Designing a minibinder against Flammeovirga Skp

A largely helical site on the outer membrane chaperone Skp from Flammeovirga poses a mixed chemical problem. Aliphatic, aromatic and methionine side chains lie among acids, lysines and glutamines, so a binder must cover nonpolar surface without depriving polar groups of water or of a partner. All structures and binding outcomes here are computed, not measured.

Target sequence: MKKILFALWSLMMLSSVAMAQQKVAYINEDSVITSMAEFKTQQKIIESYAKQFKTQIEMKQRTLQEKYQQLMQGQQSMAPAEIQEKEKELQALQQEVQELQQRASQGINKKQAEAMEPLMKKLESQVEAVAKEGGYSIVIAKGVMARIGAFLIDANGEDITGKVIAKMNGQ

Starting binder, a 78-residue design with three helices: SSKERLEELAKEIKRLRDILGKLAAKYEKLKEEGGDPKEIARVKAQMKAIRKQLRTAVIKYVGTKFFPSEVVEEVLSQ

A model of the two together, with the target as the first chain:
Amino acid sequence: MKKILFALWSLMMLSSVAMAQQKVAYINEDSVITSMAEFKTQQKIIESYAKQFKTQIEMKQRTLQEKYQQLMQGQQSMAPAEIQEKEKELQALQQEVQELQQRASQGINKKQAEAMEPLMKKLESQVEAVAKEGGYSIVIAKGVMARIGAFLIDANGEDITGKVIAKMNGQ
Amino acid sequence: SSKERLEELAKEIKRLRDILGKLAAKYEKLKEEGGDPKEIARVKAQMKAIRKQLRTAVIKYVGTKFFPSEVVEEVLSQ
């Protein structure tokens, strides 16, 4: 098994080439992303979105708790069919809470990805421009993307991720 | 929770990178051996599709990592 480290596969690229002069730059993409005004705006939007779900979930959970207490307190004065009907109501409410929790999770995950997409596009565009202006042929990410082995962006727009991955895997 | 999602996405990213590496090796072999142009084009298209999926998974990972922690974690970890 090869541990895929962004810095390691970047180094292999630097050592493998007939090109005698490769100018390499580093970027802390985390700092760039978190410095964008759009990042702070999206952070607030996602927080507000999550708070709305939290409120809705808490309200339904309180309603469930109240109805459960009402059933327990009044059960001795109810006919068996009434008890069964109330139990079905509680079951349905529990299912509604679970479904709301799942929708919240899926919605938040989607919102996070949608918010990040334009930030990543802006990062990529700015990195490409700076690399071309400065004559850099390779830009190495040092932030969170390095931890997951995200690909290197070439100054000329060439995506060399596949070639580096194949070389790191001995292919 | 966000931790579980990050782990899941990291596994998906690794899977996609492994696939891309195999496709890249196949592409280079076909190019060196003068392989069928139609097969070369097919492998190149597959690589492009995998790169798109990989970019999407990375964006999801980074979005999960960078966007808000306390209230989001409360909701996600229920």

Each variant is compared with the parent sequence, the best design up to that point. Swaps always refer to the binder.

1. With A25I/V75F, predicted binding stays put. In helix 1, the isoleucine touches target A166, whereas the alanine touched Q171. In helix 3, the phenylalanine keeps target K54 but exchanges I108 for I57, and binder L76 also leaves I108. The larger side chains seem to relocate contact without improving it, and neither is kept.

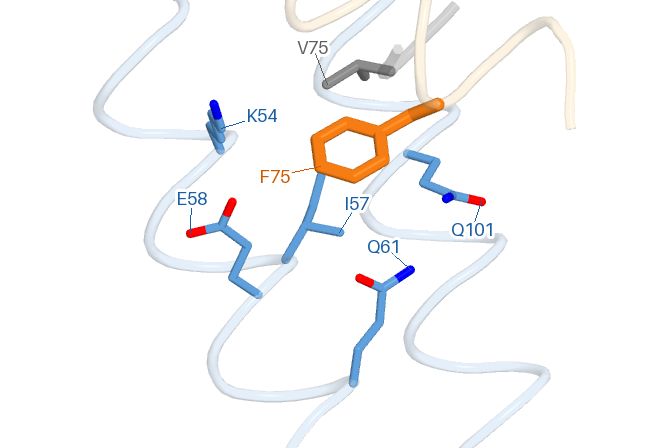
V75F near target K54 and I57, with the old binder overlaid on the new pose, the old side chain gray, the new one orange and target residues blue. Throughout, dashed lines are the polar contacts of just the one model drawn; only those that persist from model to model count as bonds in the text.

2. Carrying K65L, the binder is expected to bind about as before. Lysine and leucine both rest against target V144 from helix 2, while a few helix 1 contacts lapse. The lysine's hydrocarbon stem may already supply what leucine offers here, and the parent sequence stands.

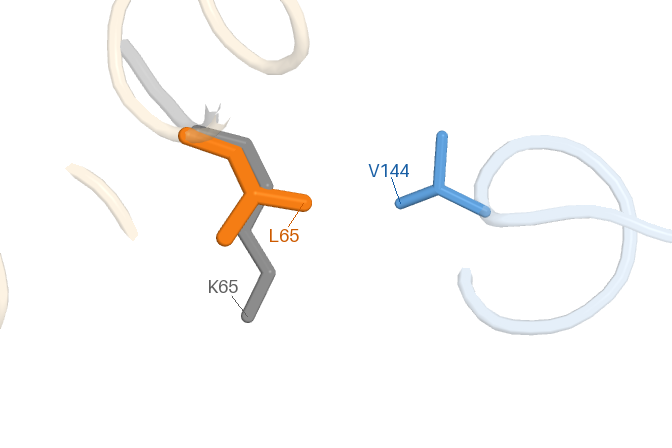
K65L beside target V144.

3. In the computations, R51E leaves binding essentially unchanged. The helix 2 arginine lies against target D159, whereas the glutamate finds no lasting partner. That even a charge reversal beside an acid is tolerated suggests the contact contributes little. The swap is not retained.

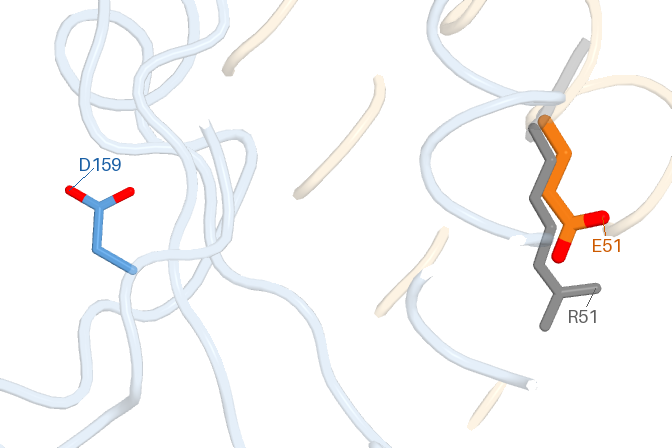
R51E with target D159.

4. For V58W/T64Q, predicted binding falls sharply. The tryptophan in helix 2 keeps the valine's contacts with target M145, I148 and A150 and adds M120, while residue 64 still only grazes the target. However, binder I59 loses M120, and binder R5 loses target N109. The bulky ring may displace its neighbour, although the swaps are not tested separately. Both are discarded.

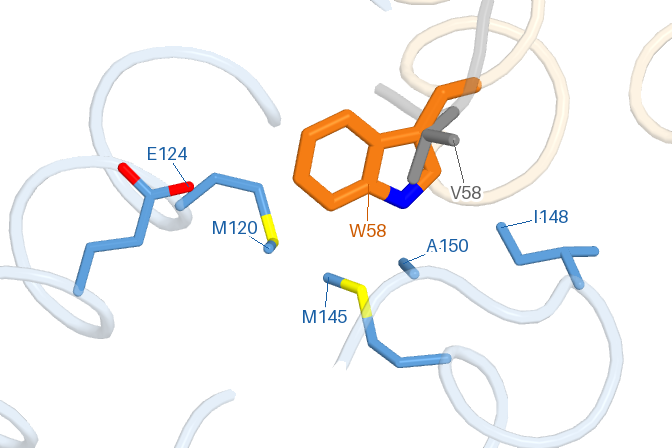
V58W among target M120, M145, I148 and A150.

5. With V71K/Q78T, the binder should bind about as readily, according to the models. The lysine in helix 3 keeps target E47 and K51, cedes A50 to binder V75, and brings its charge near the like charge of target K54. At the C-terminus, a backbone hydrogen bond to target Q101 replaces a simple contact. Small gains and costs may cancel, and the parent sequence is unchanged.

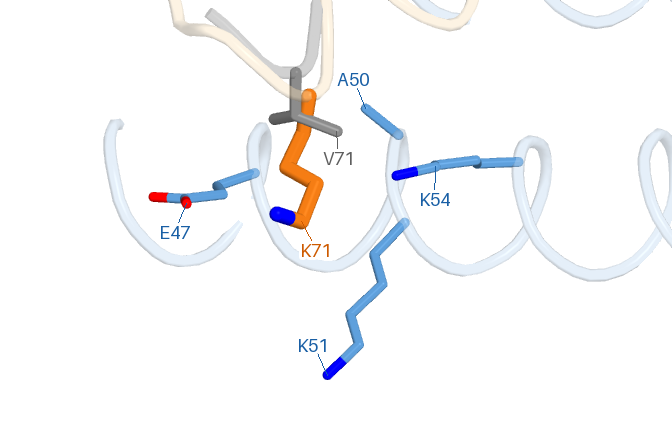
V71K near target E47, A50, K51 and K54.

6. R51A is predicted to make little difference. Shortening this helix 2 side chain removes its contact with target D159, as glutamate did. Together, the two variants suggest that the arginine is dispensable, though nothing is gained by replacing it and it stays.

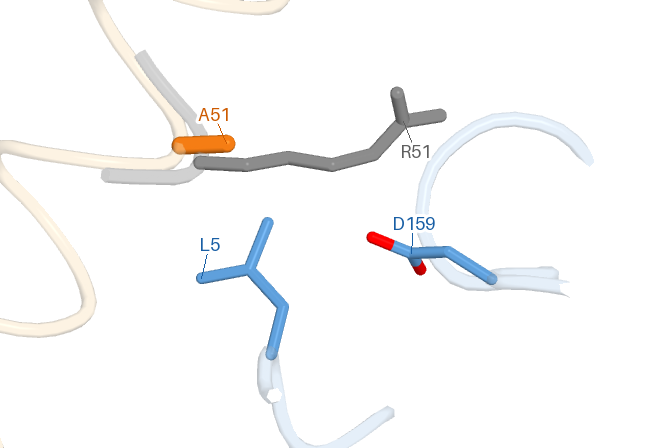
R51A with target L5 and D159.

7. For V71K alone, computed binding holds steady. The lysine now touches only target K51, giving up the valine's contacts with E47 and A50, and binder V75 again takes up A50. This compensation may explain why the position accepts a charged residue. The swap is not carried forward.

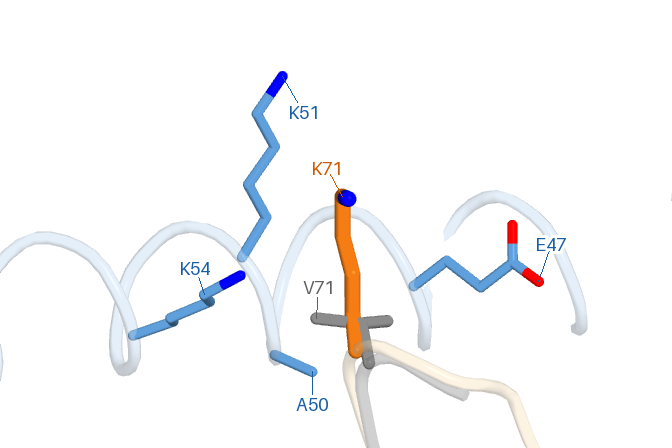
V71K alone, with target E47, A50, K51 and K54.

8. With F66L, the binder is predicted to bind more readily. Near the end of helix 2, leucine keeps target D30, I33 and F39 but, in this model, lacks the ring's contacts with M116 and V144. The following segment gains: the binder's F67 forms a backbone hydrogen bond to target Q43, its S69 bonds to target E47, and its V72 meets target I46. A smaller hydrophobic residue plausibly lets this segment settle closer, even as some helix 1 contacts fade. This variant becomes the parent sequence.

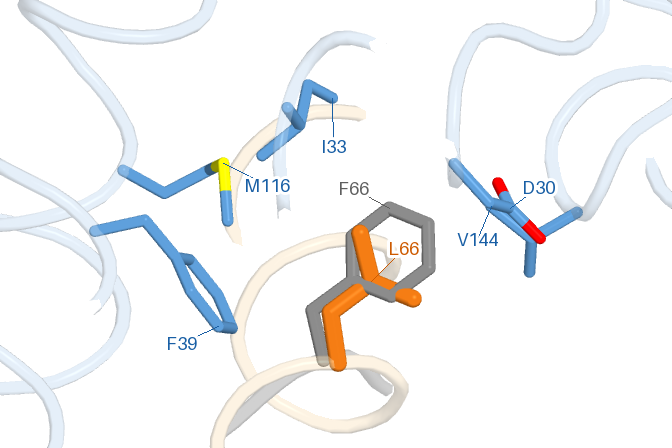
F66L among target D30, I33, F39, M116 and V144.

9. The calculations show no clear change in binding for R55K/E74R. The helix 2 arginine forms salt bridges with target E117 and E124, whereas lysine merely brushes E124. In helix 3, E74R replaces a salt bridge to target K54 with a like-charge approach, but removes an acid from near target E58. Binder V62 gains target M120. The contacts do not fully explain this tolerance, though solvent-exposed salt bridges often contribute little. Neither swap is kept.

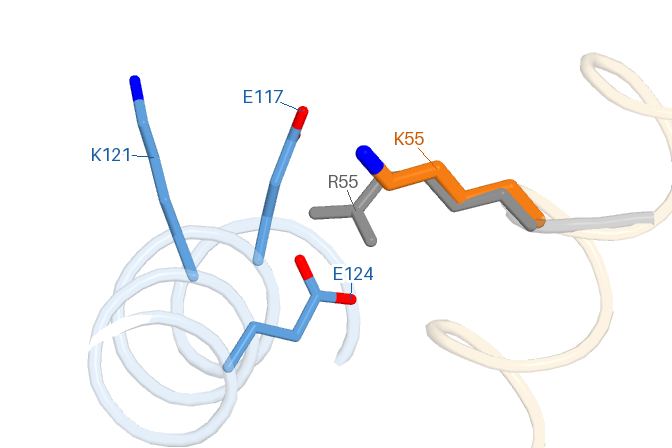
R55K near target E117, K121 and E124.

10. On K65Y/P68T, predicted binding rises. The tyrosine keeps target V144 and extends to R147, whose flat guanidinium group suits an aromatic neighbour. In the loop after helix 2, proline only skims target Q43 and Q112, whereas threonine hydrogen-bonds to Q112. Binder V72 also gains target I108, although the backbone bond to Q43 is lost. Either swap could account for the improvement, and both join F66L in the parent sequence.

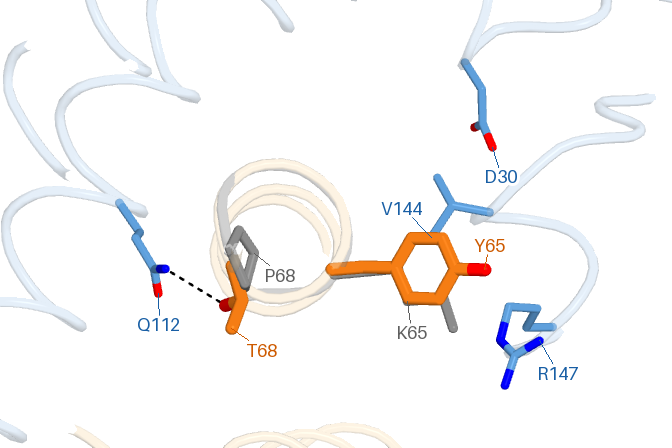
K65Y/P68T with target D30, Q112, V144 and R147.

11. With R5Q/I59F, the binder is expected to bind far less readily. In helix 1, the arginine's hydrogen bond to target N109 gives way to one from glutamine to target S105. The phenylalanine in helix 2 touches target M116, E117 and M120, as isoleucine did, but binder L66 loses M116, a contact it has regained in the parent sequence. Crowding by the ring, loss of the arginine, or both may be responsible, and the pair is dropped.

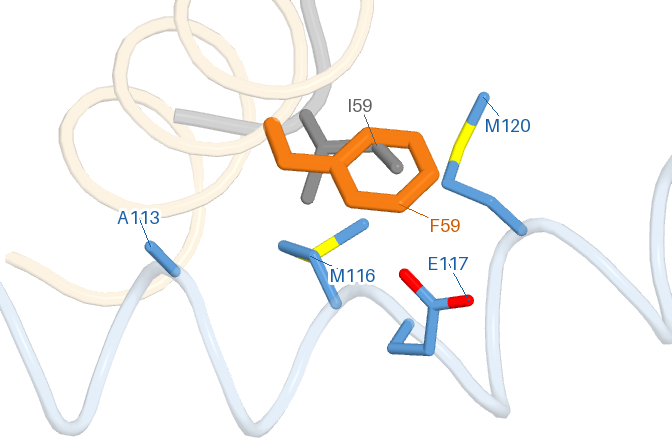
I59F against target A113, M116, E117 and M120.

12. R17F/S69N is predicted to leave binding much as it is. The helix 1 arginine hydrogen-bonds to the backbone of target G149, while phenylalanine only grazes I148. In the loop, asparagine loses the serine's hydrogen bond to target E47. Neither bond appears essential, but the swaps offer no advantage and are set aside.

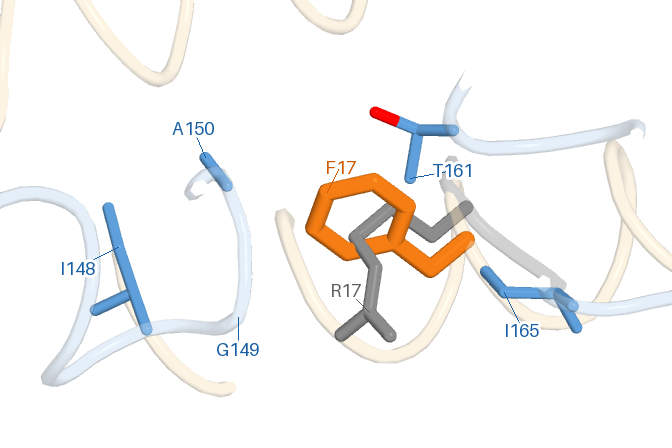
R17F near target I148, G149 and A150.

13. For F67Y, modelled binding remains level. At the end of helix 2, the phenylalanine nestles among target F39, Q42, Q43, I46, Q112, A115, M116 and L119. Tyrosine keeps all but L119 and adds a hydrogen bond to the backbone of target F39. That bond may just repay the cost of burying a hydroxyl group, and phenylalanine is retained.

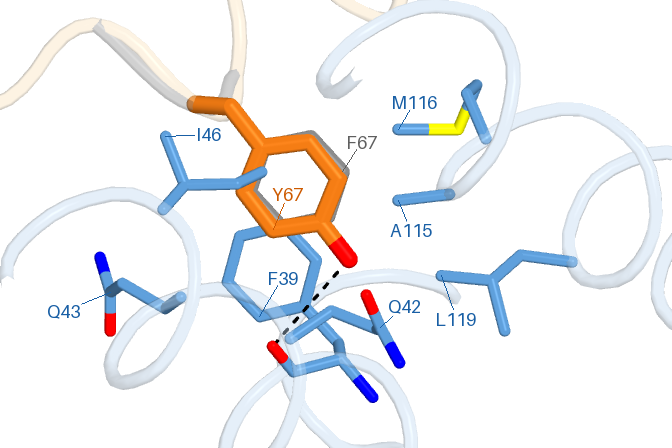
F67Y among target F39, Q42, Q43, I46, A115, M116 and L119.

14. Bearing V62A/F67M, the binder is predicted to bind as before. Alanine in helix 2 still reaches target M116 and V144. Methionine occupies the phenylalanine's pocket, missing L119 but gaining a backbone hydrogen bond to target Q112. A flexible nonpolar chain can apparently stand in for the ring, at least in this pairing. The parent sequence stands.

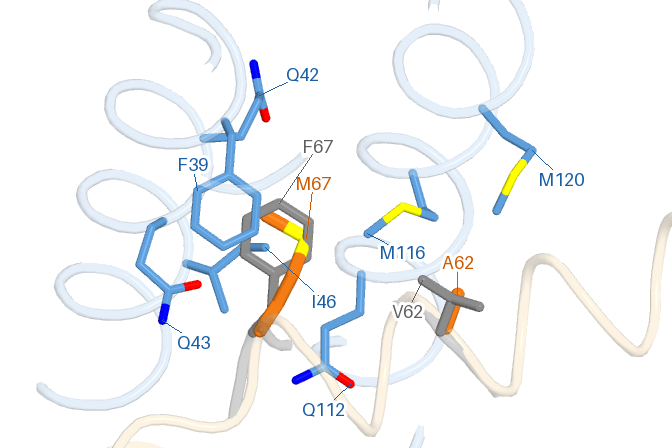
V62A/F67M with target F39, I46, Q112, M116 and M120.

15. In the models, R5T/G63L weakens binding greatly. Threonine loses the arginine's hold on target N109. In helix 2, the glycine lightly touches target Q112 and M116, whereas leucine pushes in among I33, M116, L119 and M120. The binder shifts position: its K14 and T56 find new hydrogen bonds, but its R55, V58 and I59 lose target E124, I148 and M116, respectively. The leucine may wedge the helix out of place, though its effect cannot be separated from that of R5T. Both are rejected.

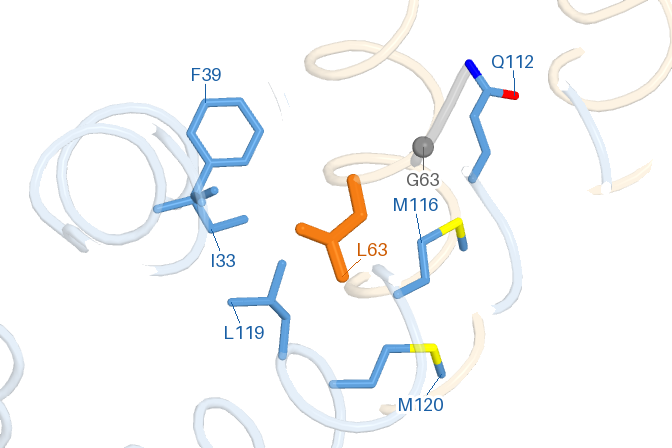
G63L among target I33, M116, L119 and M120.

16. With R5H/F67N, predicted binding declines. Histidine still touches target N109 but makes no hydrogen bond to it. Asparagine retains target F39, I46 and Q112, with a backbone bond to the last, but loses the rest of the pocket. A short polar side chain probably fills this cavity poorly, although R5H may share the cost. Neither swap is adopted.

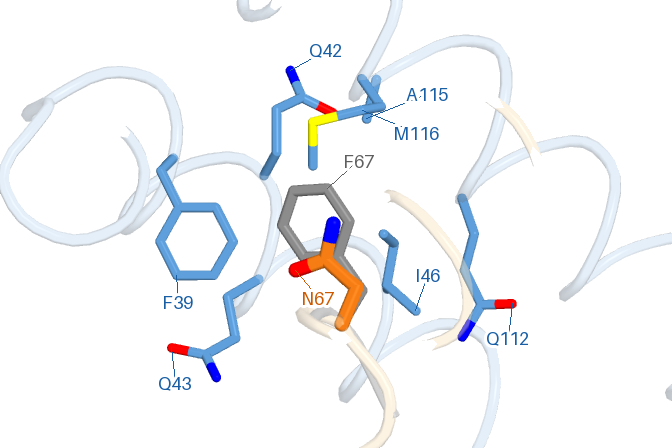
F67N near target F39, I46, Q112 and M116.

The best design overall comes from variant 10 and carries K65Y/F66L/P68T. It is predicted to bind far better than the starting binder, through a confidently modelled interface.

Final sequence: SSKERLEELAKEIKRLRDILGKLAAKYEKLKEEGGDPKEIARVKAQMKAIRKQLRTAVIKYVGTYLFTSEVVEEVLSQ

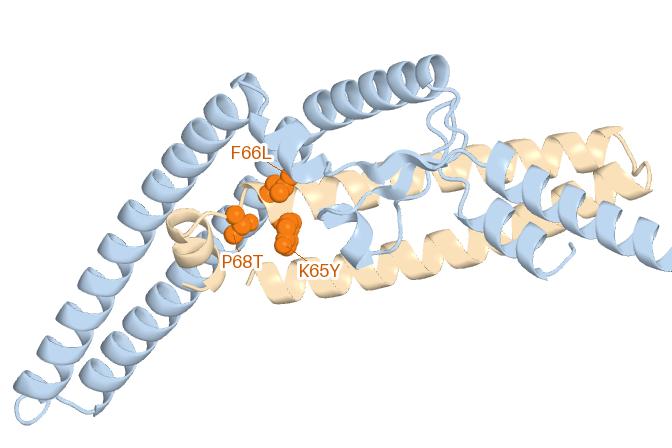
The final complex, with the target pale blue, the binder pale orange and the side chains that differ from the start as orange spheres.

The predictions favor an interface centred on binder helix 2 and the loop that follows it. Position 66 prefers leucine to phenylalanine against target I33 and F39. Position 67 appears to need a large, mostly nonpolar side chain between target F39, I46 and M116, with phenylalanine, tyrosine and methionine all serving. Tyrosine at 65, facing target V144 and R147, and threonine at 68, bonding to target Q112, are favored as a pair. Aliphatic residues at binder positions 58, 59 and 62 cover target I148, M116, M120 and V144, while those at 72, 75 and 76 cover I108.

The models argue against extra bulk at binder positions 58, 59 and 63, a small polar residue at 67, and replacement of binder R5, which bonds to target N109, although each warning rests on paired swaps. Changes of charge at binder positions 17, 51, 71 and 74 have little predicted effect in the variants examined. Overall, the predictions favor a close nonpolar fit over larger side chains or adjustments to the surrounding charges.